User: My target is a protein-disulfide reductase (glutathione) from Betaproteobacteria: MNFLRRFGLAALASGALACVAHAAPALPYDEAADARVELNRALQQAQSERKQVLVVFGANWCGDCRELAQKMAGGPLAEHVAQRYVVTKVDVARFNKNTDLAQQMGNPIRKGIPAVAVLRADGSLVKATTGGELADARNMGDAQVLKVLEGLAEGQ

The starting design is a 67-residue minibinder: ESEYEEYKHLFNQMEDMLEWDREEAEEAGEEEEAEEYEEDLRNFEEFKKGGKYEEMIVRYYRFLLSQ

Backbone model:
Amino acid sequence: MNFLRRFGLAALASGALACVAHAAPALPYDEAADARVELNRALQQAQSERKQVLVVFGANWCGDCRELAQKMAGGPLAEHVAQRYVVTKVDVARFNKNTDLAQQMGNPIRKGIPAVAVLRADGSLVKATTGGELADARNMGDAQVLKVLEGLAEGQ
Amino acid sequence: ESEYEEYKHLFNQMEDMLEWDREEAEEAGEEEEAEEYEEDLRNFEEFKKGGKYEEMIVRYYRFLLSQ
């Protein structure tokens, strides 16, 4: 490595520093969305794909919620989820938004977020997390999250 | 079971809210507001060290549900 290569890399590193400033991931919850409209779309898609709906309650300020969304967006957990579910995320803000929707699904947010409910494509409830089982997602591995999701299947 | 175990995730999420709000205040240039959240975070950490979790959880849980 000669002197010019190091200085050329330093100039490119200055440009790379500018690129690093763009690294923030997109936030997983759309705070402007109409949750019932999005849920109805998910139910229609689940019908056509012969899947169930995984409703994920959370908020962007919630670190465990962002972690769960990342785990579900890639890798083996994402593949398991995509094979079985259409996912819809529901913003609960400061526990004061869409709470009527959560109550209709067994009030899964009672002991923290993120929390999930599984619906059949006709909108009927299969099961929900009600004990805060995912509310520690920052400290959970993919296998632990998968075990919680598998517990939401019928007969579990 | 203690009230801490029942509501521990909500209590820990109070810290996430404070951190988020502090960061938003900083990004907005609201220095007084950011310092208030920073003080709240320091008080939260001292309360955790003092072992008065359960009292704090009950108070803040009622606040969160009233939002």
């Amino acid at each position: 490595m000669n002197f010019l290569r190091r200085f050329g890399l330093a100039a490119l590193a200055s440009g790379a520093l500018a690129c690093v400033a763009h690294a923030a991931p997109a936030l997983p919850y759309d705070e402007a969305a109409d949750a019932r409209v999005e849920l109805n779309r998910a139910l229609q898609q689940a019908q056509s794909e012969r899947k169930q709906v995984l409703v994920v309650f959370g908020a962007n300020w919630c670190g465990d919620c962002r972690e769960l969304a990342q785990k579900m967006a890639g890798g083996p957990l994402a593949e398991h989820v995509a094979q079985r579910y259409v996912v819809t995320k529901v913003d609960v803000a400061r526990f004061n938004k869409n709470t009527d929707l959560a109550q209709q699904m067994g009030n899964p947010i009672r002991k923290g977020i993120p929390a999930v409910a599984v619906l059949r494509a006709d909108g009927s409830l299969v099961k929900a997390t009600t004990g805060g089982e995912l509310a520690d997602a920052r400290n959970m591995g993919d296998a632990q999250v998968l075990k919680v999701l598998e517990g939401l299947a019928e007969g579990q | 079971e203690s009230e801490y175990e029942e509501y521990k995730h909500l209590f820990n999420q109070m810290e996430d809210m404070l951190e988020w709000d502090r960061e938003e205040a900083e990004e907005a240039g609201e220095e007084e507001e950011a310092e208030e959240y920073e003080e709240d975070l320091r008080n939260f950490e001292e309360f955790k060290k003092g072992g008065k979790y359960e009292e704090m959880i009950v108070r803040y849980y009622r606040f969160l549900l009233s939002q």

How does it sit on the target?

Expert: All structures and binding outcomes here are computed predictions, not measurements. The binder lays its first helix across a site made mostly of loops. Its Gln13, Asp16, Met17 and Trp20 gather around target Trp61, while its Leu10 and Met17 rest against target Phe95. On either side, binder Glu6 and Asp21 form salt bridges with target Arg110 and Arg94, respectively.

User: What does Leu10Phe + Met17Trp do?

Expert: It ranks worse than the start, which remains the current lead. Leu10 originally touches target Phe95 and Gly112, and Met17 lies against target Trp61, Arg94 and Phe95. The variant cannot be placed reliably. The larger rings may crowd the site, but neither swap can be blamed individually.

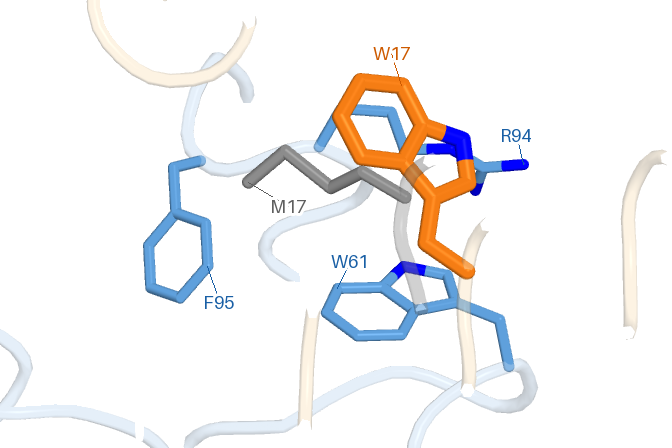
Met17Trp beside target Trp61, Arg94 and Phe95, with the old side chain gray, the new one orange and target residues blue. Each close-up shows one of several predicted models, with close polar atoms joined by dashes; the text counts only contacts that most of the models share.

User: And Asp16Ser + Gln67Met?

Expert: The pair ranks about level and is not kept. Serine still touches target Trp61 but gives up aspartate's salt bridge to target Arg138 and hydrogen bond to the Gly63 backbone. It also removes a negative charge near target Asp64. The pose shifts, and the binder's new Met67 meets target Phe95 and Thr99, so gains may offset losses.

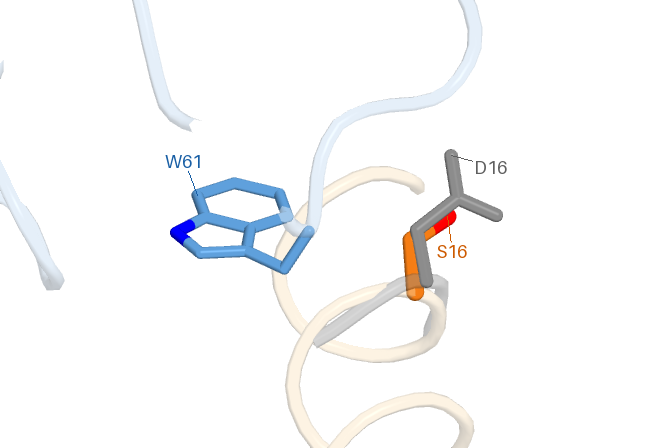
Asp16Ser near target Trp61, with the old binder laid onto the new pose.

User: What about His9Gln + Met17Leu?

Expert: This step underperforms in silico. His9 contacts target Gly132, Ala135 and Asp136, whereas glutamine keeps only Ala135. Leucine, shorter and branched, misses the target Phe95 that methionine reaches. Binder Glu6 also loses its salt bridge, so several losses could contribute.

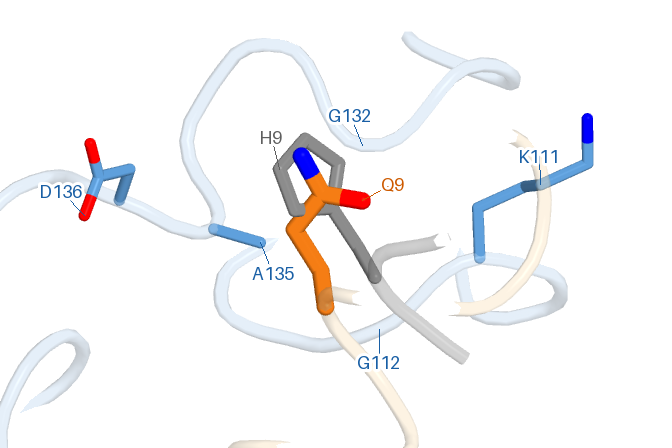
His9Gln near target Gly132, Ala135 and Asp136.

User: How does Met17Asn fare?

Expert: It ranks far worse. Methionine fits among target Trp61, Arg94 and Phe95, while the variant has no dependable placement. A short, polar amide probably cannot replace a long, flexible hydrophobic chain against those aromatic rings.

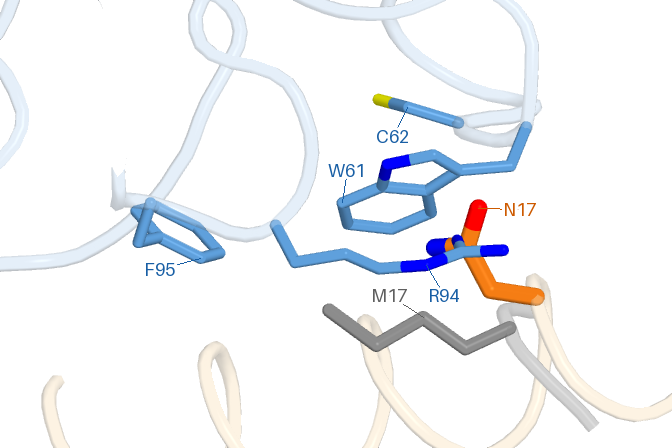
Met17Asn laid onto the earlier pose, near target Trp61, Arg94 and Phe95.

User: And Asp21Leu?

Expert: It is predicted to bind more weakly. Leucine touches target Arg94 but cannot form aspartate's salt bridge, suggesting that charge matters here. Binder Glu6, His9 and Asp16 also lose contacts.

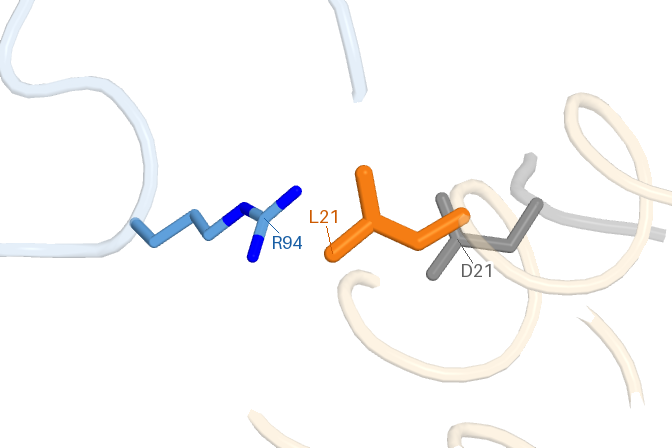
Asp21Leu beside target Arg94.

User: What happens with Gln13Asn + Glu33Lys?

Expert: This outperforms the start in silico and becomes the current lead. Like glutamine, Asn13 touches target Trp61 and hydrogen-bonds to the target's Ile113 backbone, but it trades packing against Ile113 for Phe95. Binder Leu10 gains target Lys111, although binder Glu6 loses its salt bridge. The shorter amide may seat the helix more snugly. Position 33 has no lasting target contact, but its swap could still contribute.

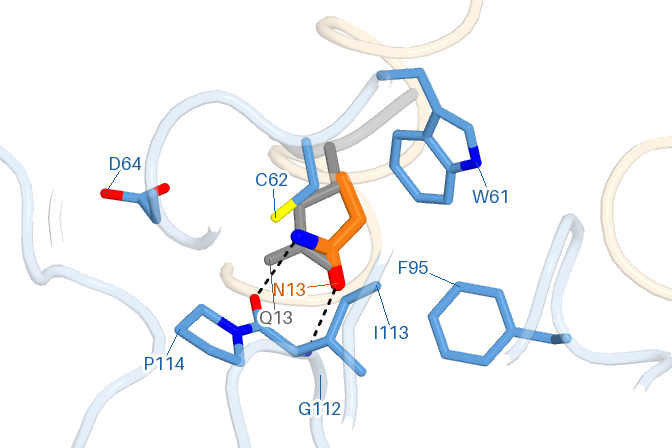
Gln13Asn among target Trp61, Phe95 and Ile113.

User: What about Ile57Val?

Expert: It is predicted to be harmless, but is not carried forward. Neither side chain engages the target from this spot in the third helix. A new contact between binder Gln67 and target Arg94 brings no evident benefit.

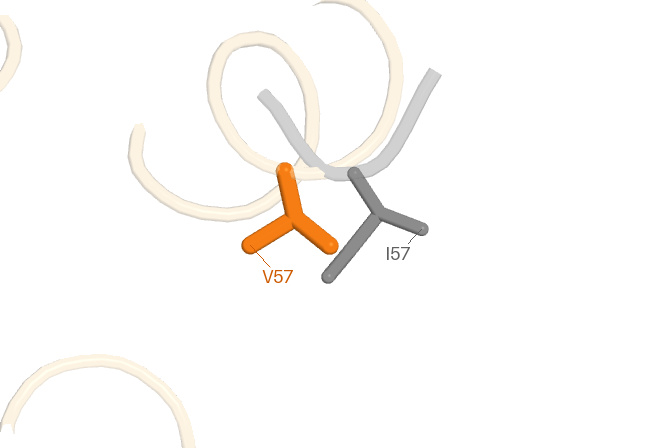
Ile57Val, with no target residue close enough to draw.

User: And Asp16Met?

Expert: The ranking hardly moves, so the current lead stays. Methionine exchanges aspartate's polar links for packing against target Trp61 and Cys62, while binder Leu64 and Gln67 reach target Phe95 and Arg94. That packing, with less repulsion from target Asp64, may compensate.

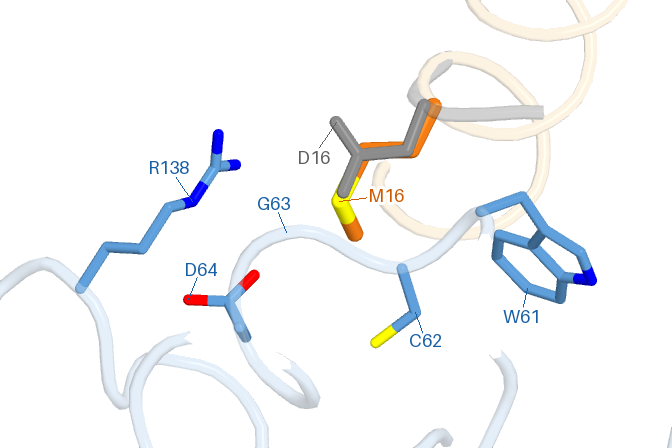
Asp16Met near target Trp61, Cys62, Asp64 and Arg138.

User: How about Asp16Gly?

Expert: It also ranks about the same and is set aside. Glycine only grazes target Trp61 and loses the polar links. Aspartate therefore seems to add little overall, perhaps because repulsion from target Asp64 offsets attraction to Arg138.

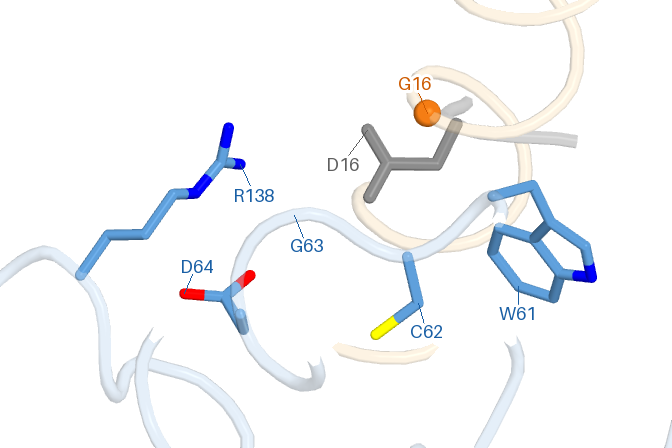
Asp16Gly near target Trp61, Asp64 and Arg138.

User: What does Ala34Val do?

Expert: It scores above the current lead and replaces it. Position 34, in the second helix, has no stable target contact before or after. Elsewhere, binder Glu6 regains its salt bridge to target Arg110, and binder Gln67 touches and hydrogen-bonds to target Arg94. Valine might adjust the binder's internal packing and so act indirectly.

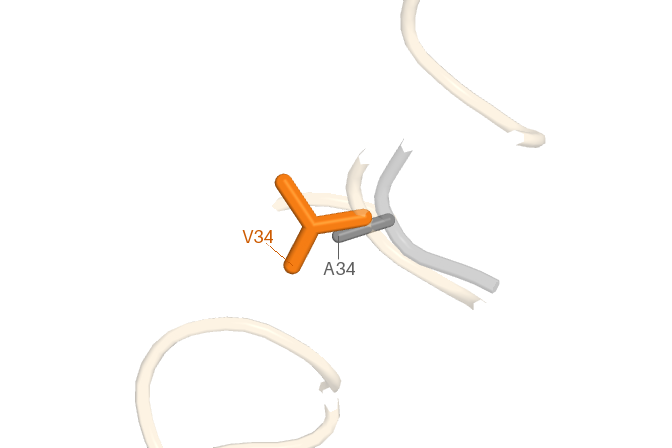
Ala34Val, with no target residue in drawing range.

User: And His9Ser + Asp21Glu?

Expert: Together they score far below the current lead. The small serine only skims target Gly132 and Ala135, where histidine rests. Glu21 preserves the salt bridge to target Arg94, but binder Leu10 loses target Phe95 and binder Glu6 loses its bridge to target Arg110. This step cannot separate the two swaps.

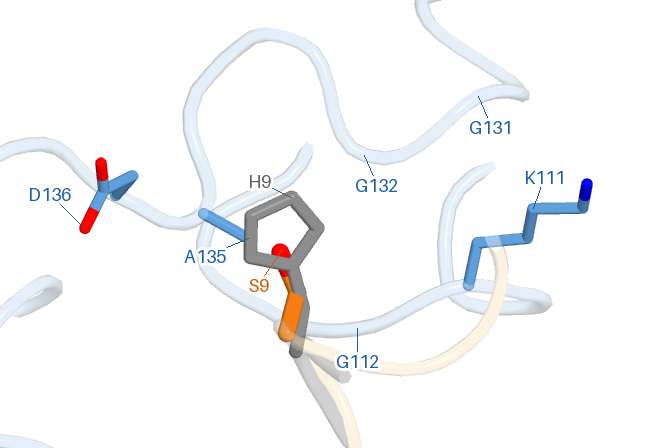
His9Ser near target Lys111, Gly132 and Ala135.

User: What about Tyr61Phe on the binder?

Expert: It is predicted to be harmful. Neither ring holds a target contact, though binder Glu6 loses its salt bridge. The hydroxyl may support the binder's own structure, but the contacts leave the cause open.

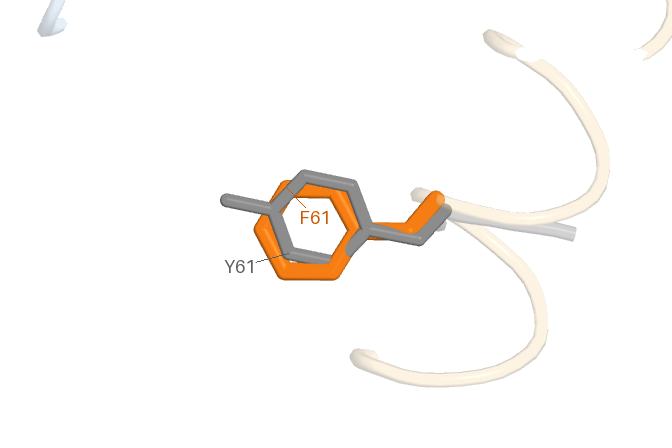
Binder Tyr61Phe, with no target residue near enough to show.

User: How does Trp20Phe compare?

Expert: It ranks worse. Tryptophan spans target Leu27, Asn60 and Trp61, while phenylalanine no longer reaches Leu27. The larger ring system probably covers this patch more fully.

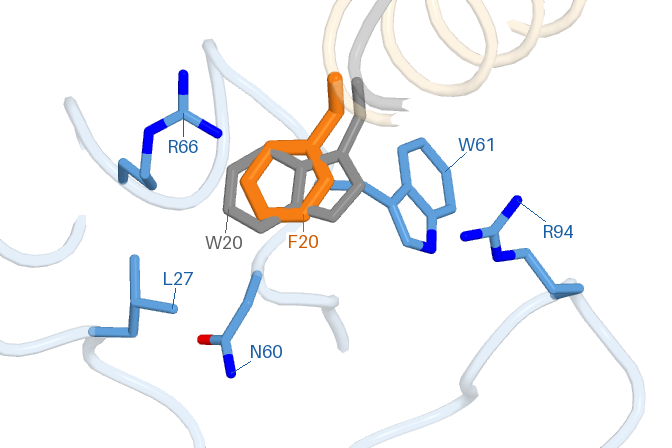
Trp20Phe beside target Leu27, Asn60 and Trp61.

User: And Glu6Ser + Asp16Ile?

Expert: This variant is predicted to bind far more weakly. Ser6 hydrogen-bonds to target Lys111 in place of the Arg110 salt bridge, and Ile16 retains only target Trp61. The pose moves, separating binder Met17 from target Phe95 and binder Gln67 from target Arg94. Earlier tolerance at position 16 casts suspicion on Glu6Ser, but isoleucine's branched shape could also be responsible.

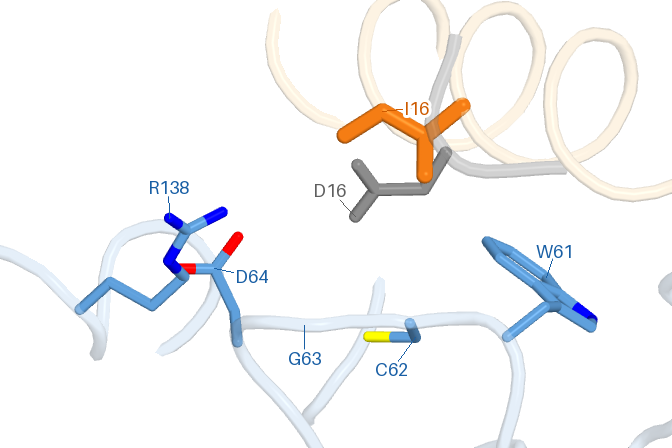
Asp16Ile near target Trp61, Asp64 and Arg138.

User: What happens with Tyr60Phe?

Expert: It underperforms in silico. Binder Tyr60 just brushes target Phe95, and phenylalanine makes no lasting contact. So small a difference does not clearly explain the result.

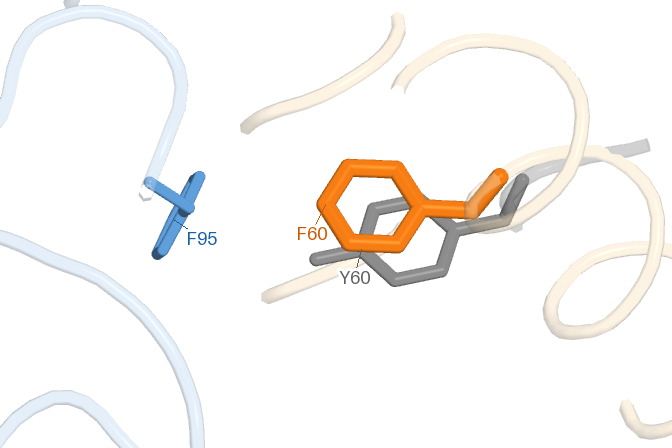
Tyr60Phe near target Phe95.

User: And Glu6Arg + Asp16Ala?

Expert: The pair scores below the current lead. Arg6 loses the salt bridge and brings positive charge toward target Arg110 and Lys111, a plausible mismatch. Ala16 keeps only target Trp61, and binder Gln67 leaves target Arg94, although binder Tyr61 gains target Phe95. Neither swap is isolated.

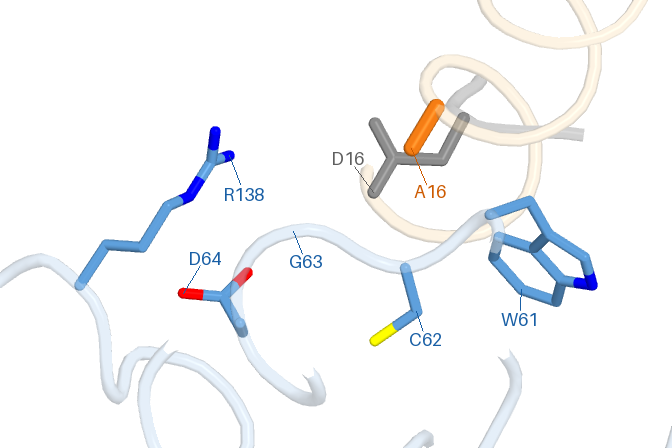
Asp16Ala near target Trp61, Asp64 and Arg138.

User: What about Gly50Lys?

Expert: It is predicted to bind more tightly and becomes the current lead. Neither residue has a persistent target contact, so the interface offers no explanation. Lysine favors helices more than glycine does and may steady the second helix.

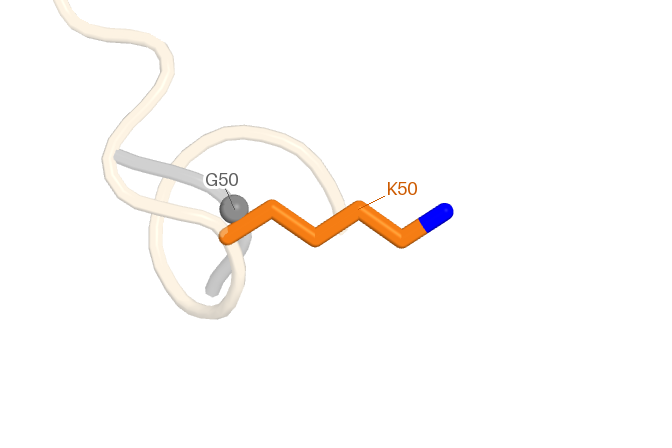
Gly50Lys, with no target residue close enough to draw.

User: How does Asp21Glu fare alone?

Expert: It ranks worse. Glutamate keeps the salt bridge to target Arg94 and even adds packing against it, so lost contacts are not the explanation. Taken with Asp21Leu, this suggests that the position prefers both negative charge and short reach.

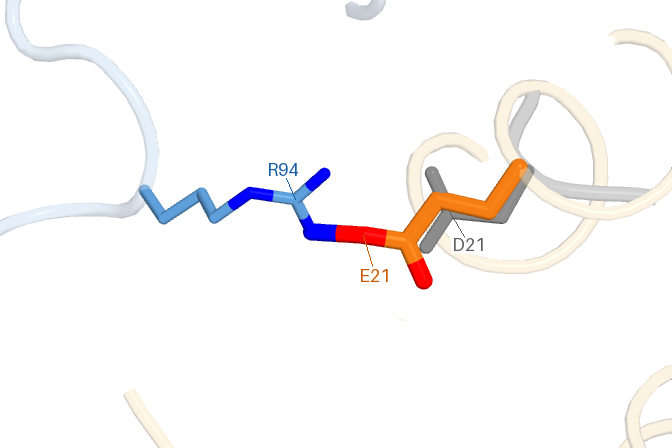
Asp21Glu beside target Arg94.

User: And His9Leu + Glu31Thr?

Expert: This step is predicted to be harmful. Leucine preserves histidine's contacts with target Gly132 and Ala135, and position 31 stays off the interface, but binder Glu6 loses its salt bridge. Histidine's shape or polarity may matter, though either swap could be the cause.

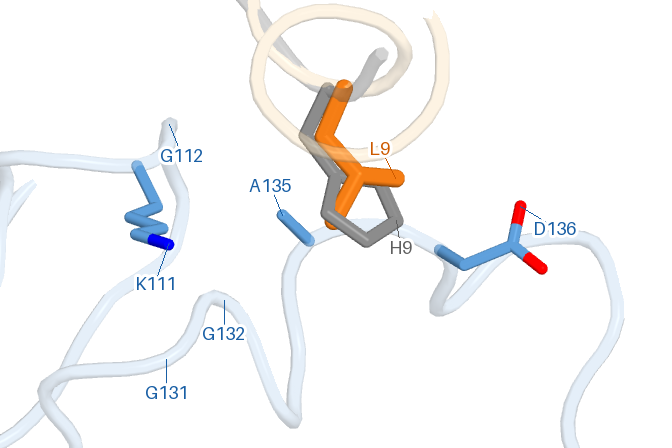
His9Leu near target Gly132, Ala135 and Asp136.

User: Which design comes out best overall?

Expert: The one carrying Gln13Asn + Glu33Lys + Ala34Val + Gly50Lys: ESEYEEYKHLFNNMEDMLEWDREEAEEAGEEEKVEEYEEDLRNFEEFKKKGKYEEMIVRYYRFLLSQ

It ranks far better than the start, and its interface is predicted with confidence. Of the swapped residues, only Asn13 steadily touches the target.

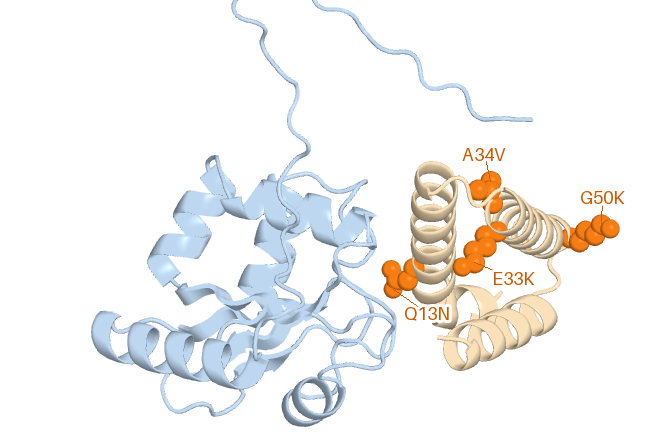
The final complex, with the target pale blue, the binder pale orange and side chains that differ from the start as orange spheres.

User: What does this target want from a binder?

Expert: The predictions favor a helix that covers target Trp61 and Phe95 with well-fitted hydrophobic side chains: leucine at binder position 10, flexible methionine at 17 and broad tryptophan at 20. They favor a short acid at 21, facing target Arg94. The best design also has Asn13 bonding to the target's Ile113 backbone, His9 against target Gly132 and Ala135, and Glu6 paired with target Arg110, though evidence for these three comes only from paired swaps.

Binder position 16 is more permissive, accepting serine, methionine or glycine. Away from the interface, Val34 and Lys50 are favored, possibly for supporting the fold. The predictions argue against a short polar residue at 17, enlarging 10 and 17 together, a smaller ring at 20, a longer or uncharged side chain at 21, and removing the hydroxyl from binder Tyr60 or Tyr61.